The starting design was an antibody Fv modelled against a PEGA domain-containing protein from a Candidatus Rokubacteria bacterium, with both chains touching the target. Binding effects and structures here were predicted by computation, and nothing was measured experimentally.

Target: MSYVIVRFVEPREVYIDDQAQGSNLAASGKPRALFVGAGVHTFRLGGAADVDPPTQKLDVPERPILDPFSVAFHKC

Starting design: VH: EVQLQQSGGELAKPGASVKMSCKSSGYTSTHDRMHWAKQAAGAGLEWIGYIQPGTGGTAYNAAFKGKATLAADKSSSTAYMAAAALTSEDSAVYYCAREKHNHLDYWGQGTTLTVSS VL: DVLMTQAPLTLPVSLGDQASISCRSSQADPYNQLNLFLEWYLQKPGQSPALLIYKASNRFSGVPDRFSGSGSGTDFTLKISRVEAEDLGVYYCFQSLQFPFTFGGGTKLEIK

In silico complex, binder last:
């Protein structure tokens, strides 16, 4: 099992393997740690089609909550 | 000991393509993303993008989309960067760098690309 | 794109001096996230960049304690308490909070 953070310039729904995970940001505005199985996952964001790349397929290693695996997207 | 060994310098004509390599040793992880950066002569560093060897998953700086293509061969522990439609603006030293724990802890020695005018 | 502005561009020092290098982000950081993805690299003459500081203030393995990083929000500082000859080169800050990831323009530390 692993912890992941997803970074974007603004709050967005995160989808991992097409399953909604909630916002990339906690109510505090800090990155929200998403809990997911280690292994290959496809990441994408909800909302407008203004995200680059539109998806990312990454092999997520085991990571504790204090050292999460990070995925970043660009708003185009 | 972690080492990133980059391929030798390249001399190219305008309009040509090149492909340079970055061979890793001293670790076996395919999770660690390999980043690439450009440093033109007398200039600073510019981030190109990364690849995760295990999946081939990539992300690029938009400034290098269409210019640079990243690939990896996990069986040979080698990452590649290809650059197409070369101009003199592509003359630079190109570095690969390993990402571990969200920072670039080891860097290759650089590959110098010279595009003749 | 996030512009990382370093000052000064060139920093001449005598050996043993204290040195201070600043790095400022062009992008507001209302949630104070940038420090988690702010790094400093040193490129010594004729060498590749090498990691010095990650998460704004954590020294990488093997980095002497005369190097210290600080800052939050958009303003960051690298300090060297006593400059040694091996510290000469170009210092780059780097942000990996937002794509594209960007380096600062560099600060050349040199002997006067």
């Amino acid at each position: 099992m692993s912890y992941v953070i997803v970074r974007f310039v603004e709050p967005r729904e995160v989808y991992i393997d097409d399953q909604a995970q909630g916002s990339n940001l906690a109510a505090s505005g800090k990155p929200r740690a998403l809990f997911v199985g280690a292994g290959v996952h496809t990441f994408r964001l909800g909302g407008a089609a203004d995200v680059d790349p539109p998806t990312q397929k990454l092999d997520v290693p085991e990571r504790p909550i204090l050292d999460p695996f990070s995925v970043a997207f660009h708003k185009c | 000991e972690v080492q990133l060994q980059q391929s030798g310098g390249e001399l190219a004509k305008p309009g040509a393509s090149v492909k340079m390599s970055c061979k890793s040793s001293g670790y076996t992880s395919t999770h660690d993303r390999m980043h690439w950066a450009k440093q033109a002569a007398g200039a600073g560093l510019e981030w190109i993008g990364y690849i995760q060897p295990g999946t081939g998953g990539t992300a690029y700086n938009a400034a290098f989309k269409g210019k640079a293509t990243l690939a990896a061969d996990k069986s040979s522990s080698t990452a590649y960067m290809a650059a197409a439609a070369l101009t003199s603006e592509d003359s630079a030293v190109y570095y690969c760098a390993r990402e571990k724990h969200n920072h670039l802890d080891y860097w290759g020695q650089g590959t110098t690309l010279t595009v003749s005018s | 794109d996030v512009l990382m502005t370093q000052a000064p561009l060139t920093l001449p020092v005598s050996l043993g001096d204290q040195a201070s290098i600043s790095c400022r982000s062009s992008q507001a950081d209302p949630y104070n996230q940038l420090n988690l993805f702010l790094e400093w690299y040193l490129q010594k003459p004729g060498q590749s960049p090498a990691l010095l500081i990650y998460k704004a203030s954590n020294r990488f393995s093997g980095v002497p304690d005369r190097f210290s990083g600080s800052g939050s929000g958009t303003d960051f500082t690298l300090k060297i308490s006593r400059v040694e000859a091996e510290d000469l080169g170009v210092y780059y800050c780097f942000q990996s909070l937002q794509f594209p990831f960007t380096f600062g323009g560099g600060t050349k530390l040199e002997i006067k």

Numbering runs sequentially along each chain. The heavy-chain loops lay across the target's Gln56 to Pro61 and Asp67 to Ser70. The light-chain loops covered the target's Ile5, Arg7 and Val9, along with a patch formed by Pro53 and Ala72 to His74.

Round 1 made the light-chain edit P100G, and predicted affinity rose. The proline in CDR-L3 had only grazed the target's His74, and glycine made no lasting contact. Elsewhere, heavy-chain Asp32 gained a salt bridge to the target's Arg63, and heavy-chain Asn102 a hydrogen bond to its Arg7. A more flexible loop may have let the Fv settle differently. The edit was kept.

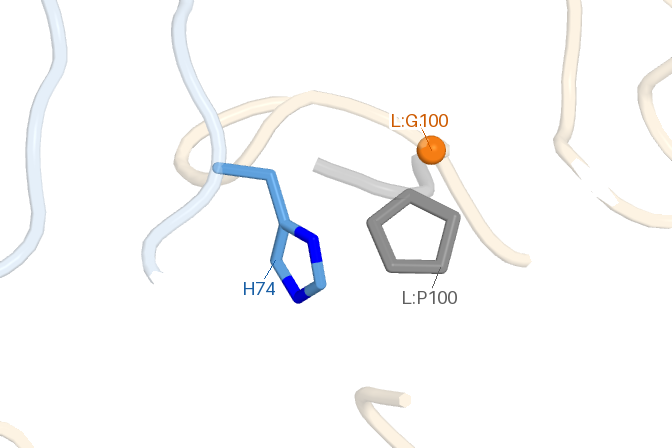
Light-chain P100G near the target's His74, with the old side chain in gray, the new one in orange and target residues in blue. Each close-up shows one of several predicted models, with close polar atoms joined by dashes; some don't hold up in repeat predictions, and the text doesn't count them.

Round 2 combined light-chain Q33M and F99H, and the pair underperformed the best design so far in silico. Methionine in CDR-L1 gave up glutamine's hydrogen bond to the backbone of the target's Phe8, but kept touching Leu25 and reached Pro31. Histidine retained phenylalanine's packing against the target's Pro53, Ala72, Phe73 and His74. This round alone could not assign the loss to either edit, and both were dropped.

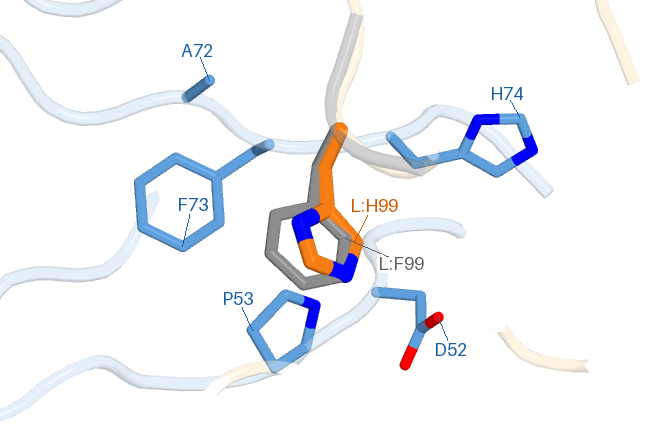
Light-chain F99H with the target's Pro53, Ala72, Phe73 and His74.

With light-chain L97Q in round 3, predicted affinity fell. Leucine had sat loosely near the target's Arg7, Phe8, Ala72 and Phe73. Glutamine hydrogen-bonded to the Phe8 backbone, but light-chain Gln33 lost its own bond to that residue, and heavy-chain Asn102 let go of the target's Arg7. The new bond seemed to be an exchange rather than a gain.

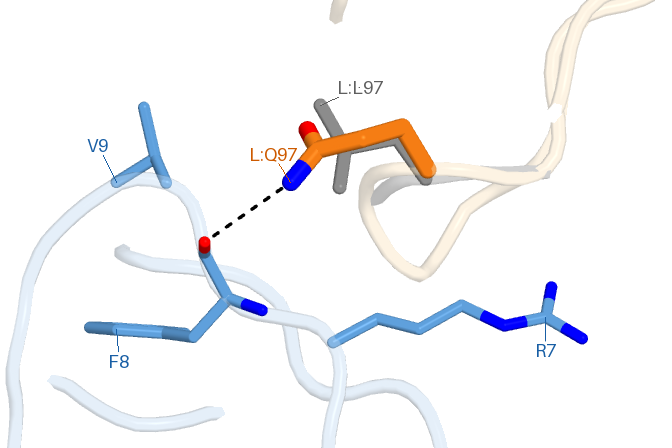
Light-chain L97Q beside the target's Arg7, Phe8 and Val9.

Round 4 tried heavy-chain R33N, which underperformed by a wide margin in silico. The CDR-H1 arginine had rested on the target's Phe69 and hydrogen-bonded to the Ser70 backbone, despite lying near the like-charged Arg7. The shorter asparagine did neither and merely brushed Leu58. Removing the possible repulsion apparently did not make up for losing that grip.

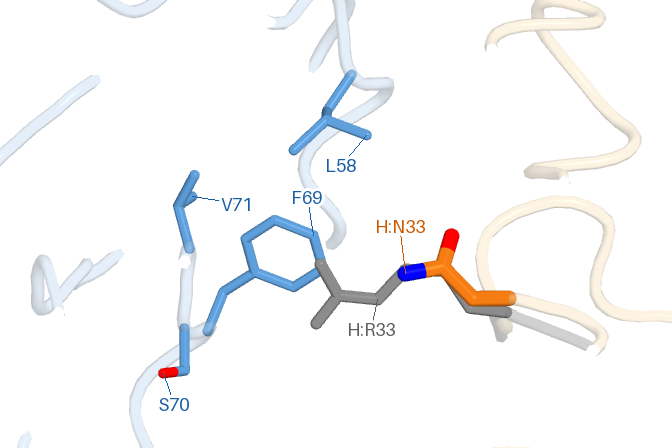
Heavy-chain R33N with the target's Leu58, Phe69, Ser70 and Val71.

Light-chain Q33M, made alone in round 5, outperformed the best design so far in silico. Methionine again traded the bond to the target's Phe8 for nonpolar contact spanning Leu25 and Pro31, a surface that plausibly suited its flexible, greasy side chain. Light-chain Leu97 also settled against the target's Arg7 and Phe8, although some heavy-chain contacts lapsed. The edit was carried forward, and the result implicated F99H in the round 2 loss.

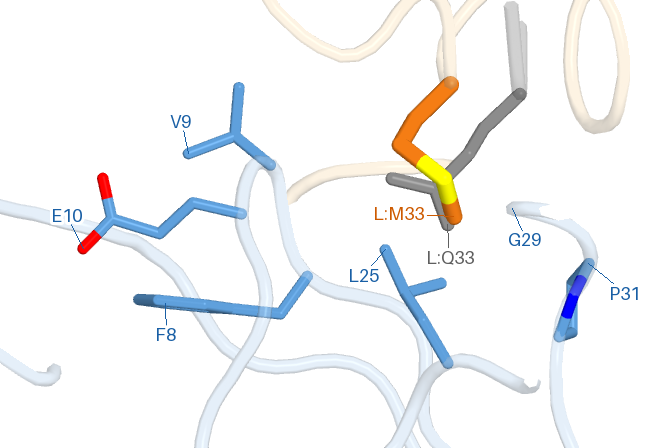
Light-chain Q33M among the target's Phe8, Leu25, Gly29 and Pro31.

Round 6 introduced light-chain F99Y, and predicted affinity fell sharply. Tyrosine preserved phenylalanine's packing and backbone hydrogen bonds, and added packing against the target's Gln56 and His74, so the contacts did not explain the drop. One possibility was that the hydroxyl was shielded from water without finding a partner. A dislike of polar groups here would also fit the histidine result.

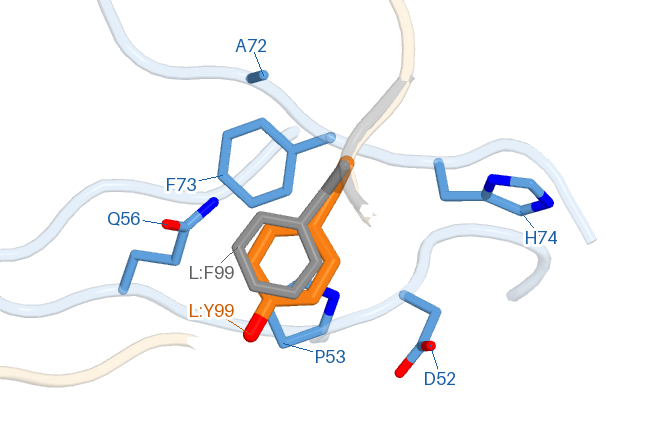
Light-chain F99Y with the target's Pro53, Gln56 and Ala72 to His74.

Heavy-chain R33Y followed in round 7 and underperformed badly in silico. Tyrosine reproduced arginine's contacts with the target's Phe69 and Ser70 and added Leu58. However, heavy-chain Asn102 and light-chain Leu97 both lost contact with the target's Arg7. Since asparagine had also fared poorly, arginine's charge or its long, flexible shape probably mattered beyond those direct contacts.

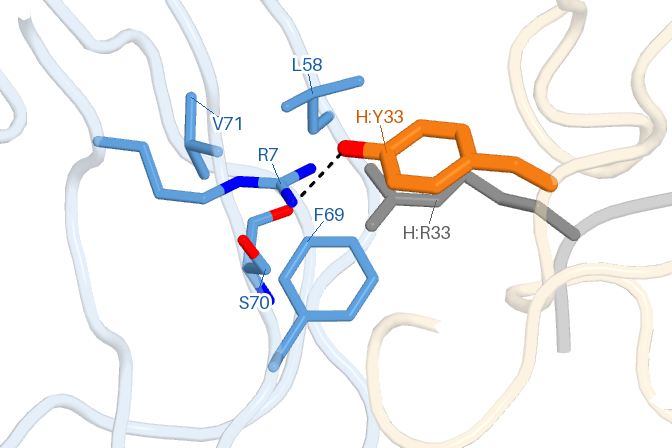
Heavy-chain R33Y with the target's Arg7, Leu58, Phe69 and Ser70.

Round 8 paired heavy-chain H103Y with light-chain F99L, and predicted affinity rose. Neither histidine nor tyrosine at heavy-chain position 103 made steady contact with the target. Leucine gave up the target's Pro53 but packed against Ala72, Phe73 and His74 and kept the backbone hydrogen bonds. Heavy-chain Tyr50 also regained a hydrogen bond to the target's Gln56. A compact nonpolar residue appeared compatible with the site, but neither edit could be credited separately. Both were kept.

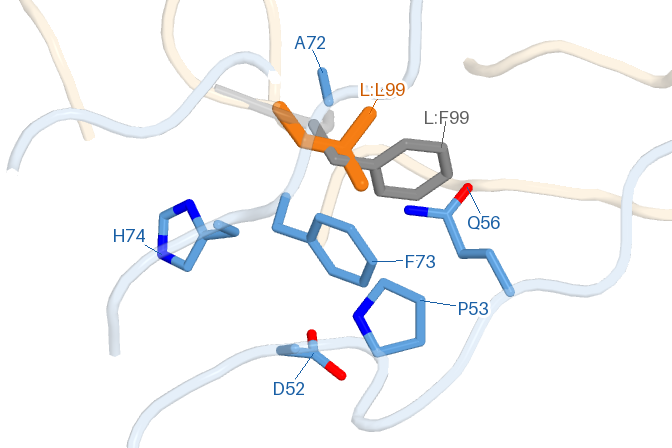
Light-chain F99L with the target's Pro53 and Ala72 to His74.

In round 9, light-chain F37Q and S96E together underperformed the best design so far in silico. The CDR-L1 phenylalanine had covered the target's Ile5, Arg7 and Pro31, whereas glutamine touched only Arg7. Glutamate replaced serine's side-chain hydrogen bond to that arginine with a salt bridge, but heavy-chain Glu99 lost the bridge it had by then formed there. Lost packing or competition between the acids could have been responsible.

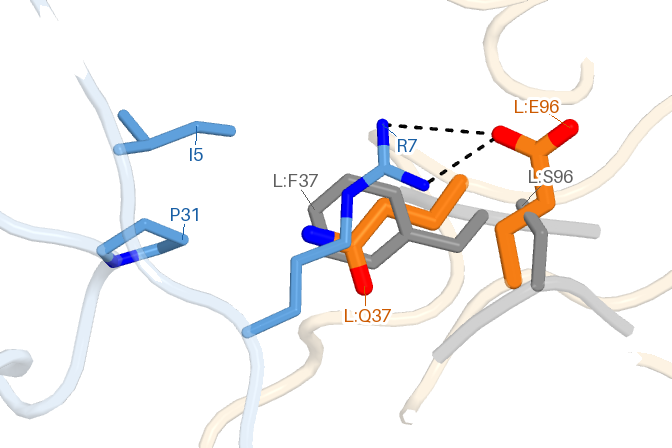
Light-chain F37Q and S96E with the target's Ile5, Arg7 and Pro31.

Round 10 made light-chain F37K, and predicted affinity fell. Lysine abandoned the phenylalanine's contacts and only skimmed the target's Ser70, while the salt bridge from heavy-chain Glu99 to the target's Arg7 disappeared. A positive charge was probably a poor match for a nonpolar patch bordered by arginine.

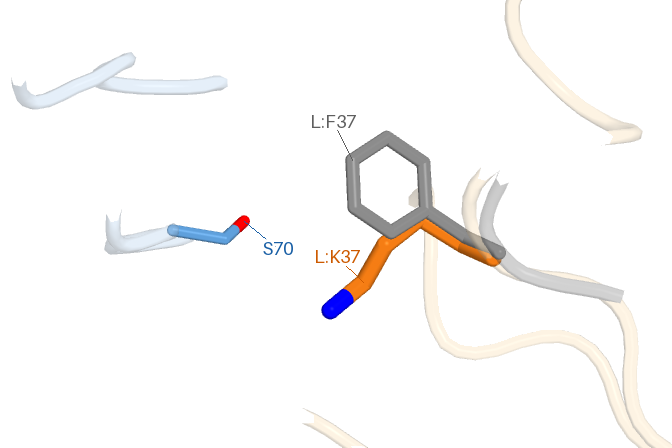
Light-chain F37K near the target's Ser70, with the old binder overlaid on the new pose.

Light-chain L99Y in round 11 brought a steep fall in predicted affinity. Tyrosine kept leucine's contacts and reached the target's Pro53, while heavy-chain Lys65 lost its salt bridge to the neighboring Asp52. Tyrosine had now done poorly in place of both phenylalanine and leucine, suggesting that its hydroxyl, through polarity or added length, was the problem.

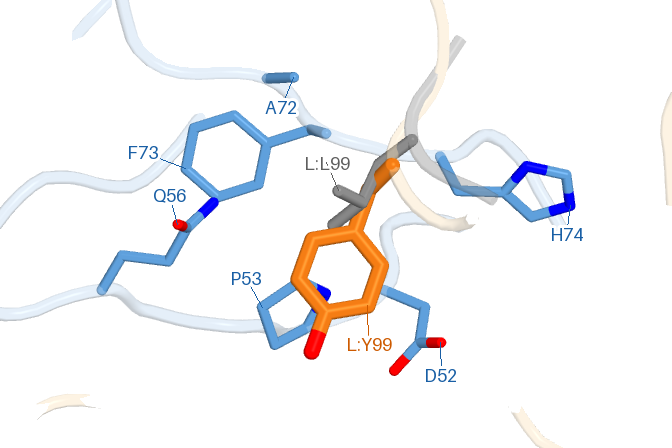
Light-chain L99Y with the target's Asp52, Pro53 and Ala72 to His74.

Round 12 tested light-chain L97W, which underperformed in silico. Leucine had been resting against the target's Val9, but tryptophan made only glancing contact with Arg7. The heavy-chain Glu99 salt bridge and a hydrogen bond from light-chain Gln98 to the target's His74 were also lost. Taken with the glutamine result, this suggested a preference for a medium-sized nonpolar side chain.

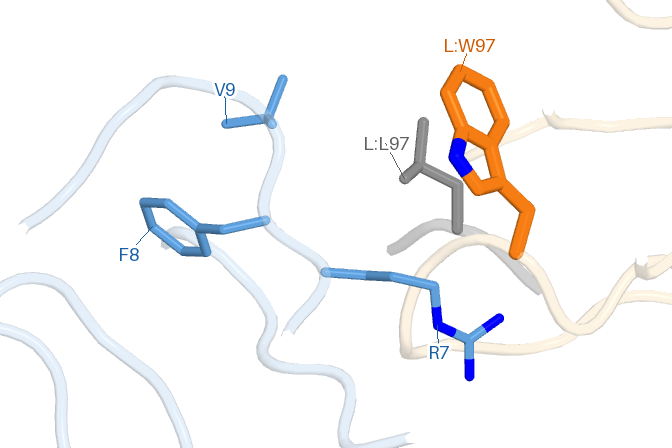
Light-chain L97W beside the target's Arg7, Phe8 and Val9.

The edit in round 13 was light-chain F37L, and predicted affinity fell. Leucine still touched the target's Arg7 but missed Ile5 and Pro31, and the heavy-chain Glu99 salt bridge went again. Being nonpolar was apparently not enough. The broad ring may have both spanned the patch and held the target's arginine in position.

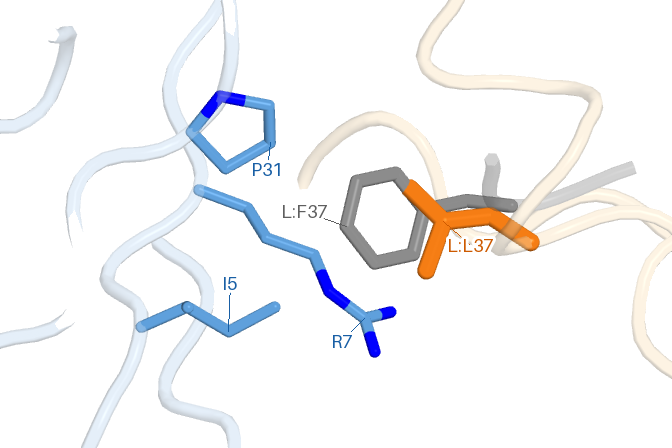
Light-chain F37L with the target's Ile5, Arg7 and Pro31.

Round 14, heavy-chain D32V, underperformed the best design so far by a large margin in silico. The CDR-H1 aspartate had been only marginally in contact with the target's Arg63, and valine had no steady partner. So small a change in contacts did not account for the result, though longer-range attraction or support of the loop's shape might have.

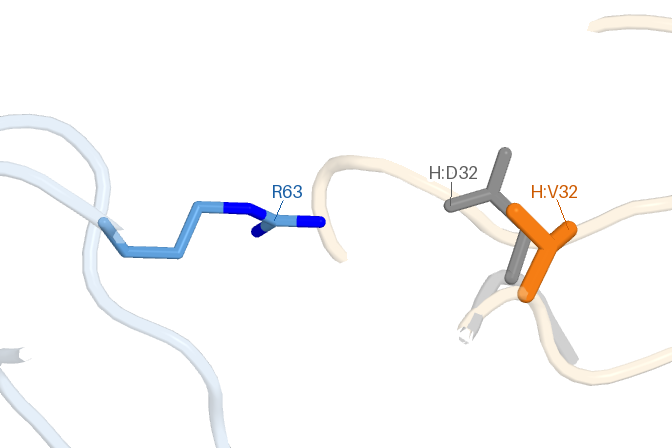
Heavy-chain D32V near the target's Arg63.

Round 15 made heavy-chain E99P, and predicted affinity fell steeply. Proline could not form glutamate's salt bridge to the target's Arg7 and made no lasting contact. Nearby in CDR-H3, heavy-chain Lys100 and Asn102 lost hydrogen bonds to the target's Arg63 and Ser70, respectively. The missing charge and a constrained backbone probably both contributed.

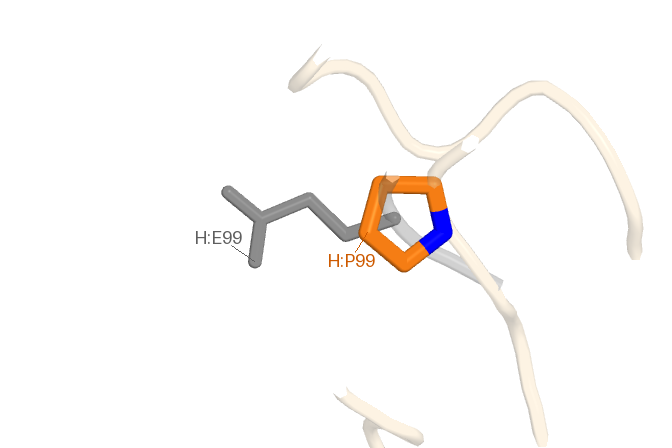
Heavy-chain E99P, with the old binder overlaid on the new pose and no target residue close enough to draw.

The best design overall came from round 8, carrying light-chain Q33M, F99L and P100G with heavy-chain H103Y. It far outperformed the starting design in silico, and its interface was predicted with confidence.

Final design: VH: EVQLQQSGGELAKPGASVKMSCKSSGYTSTHDRMHWAKQAAGAGLEWIGYIQPGTGGTAYNAAFKGKATLAADKSSSTAYMAAAALTSEDSAVYYCAREKHNYLDYWGQGTTLTVSS VL: DVLMTQAPLTLPVSLGDQASISCRSSQADPYNMLNLFLEWYLQKPGQSPALLIYKASNRFSGVPDRFSGSGSGTDFTLKISRVEAEDLGVYYCFQSLQLGFTFGGGTKLEIK

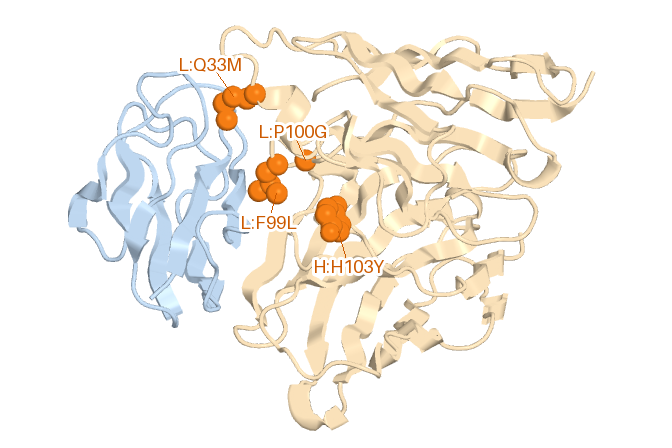
The final complex, with the target in pale blue, the binder in pale orange and side chains that differ from the start as orange spheres.

For this target, the predictions favored surrounding its Arg7 with an acid at heavy-chain position 99, hydrogen-bonding partners at heavy-chain Asn102 and light-chain Ser96, and the ring of light-chain Phe37, which also covered the target's Ile5 and Pro31. They favored keeping heavy-chain Arg33 against the target's Phe69 and Ser70, and heavy-chain Asp32 beside it. In the light chain, they favored methionine at 33 near the target's Leu25, leucine at 97 near Val9, leucine or phenylalanine at 99 against Ala72 to His74, and glycine at 100. The choices to avoid were tyrosine and probably histidine at light-chain 99, polar or oversized residues at light-chain 97, nonaromatic replacements for light-chain Phe37, and removal of the charges at heavy-chain 32, 33 and 99.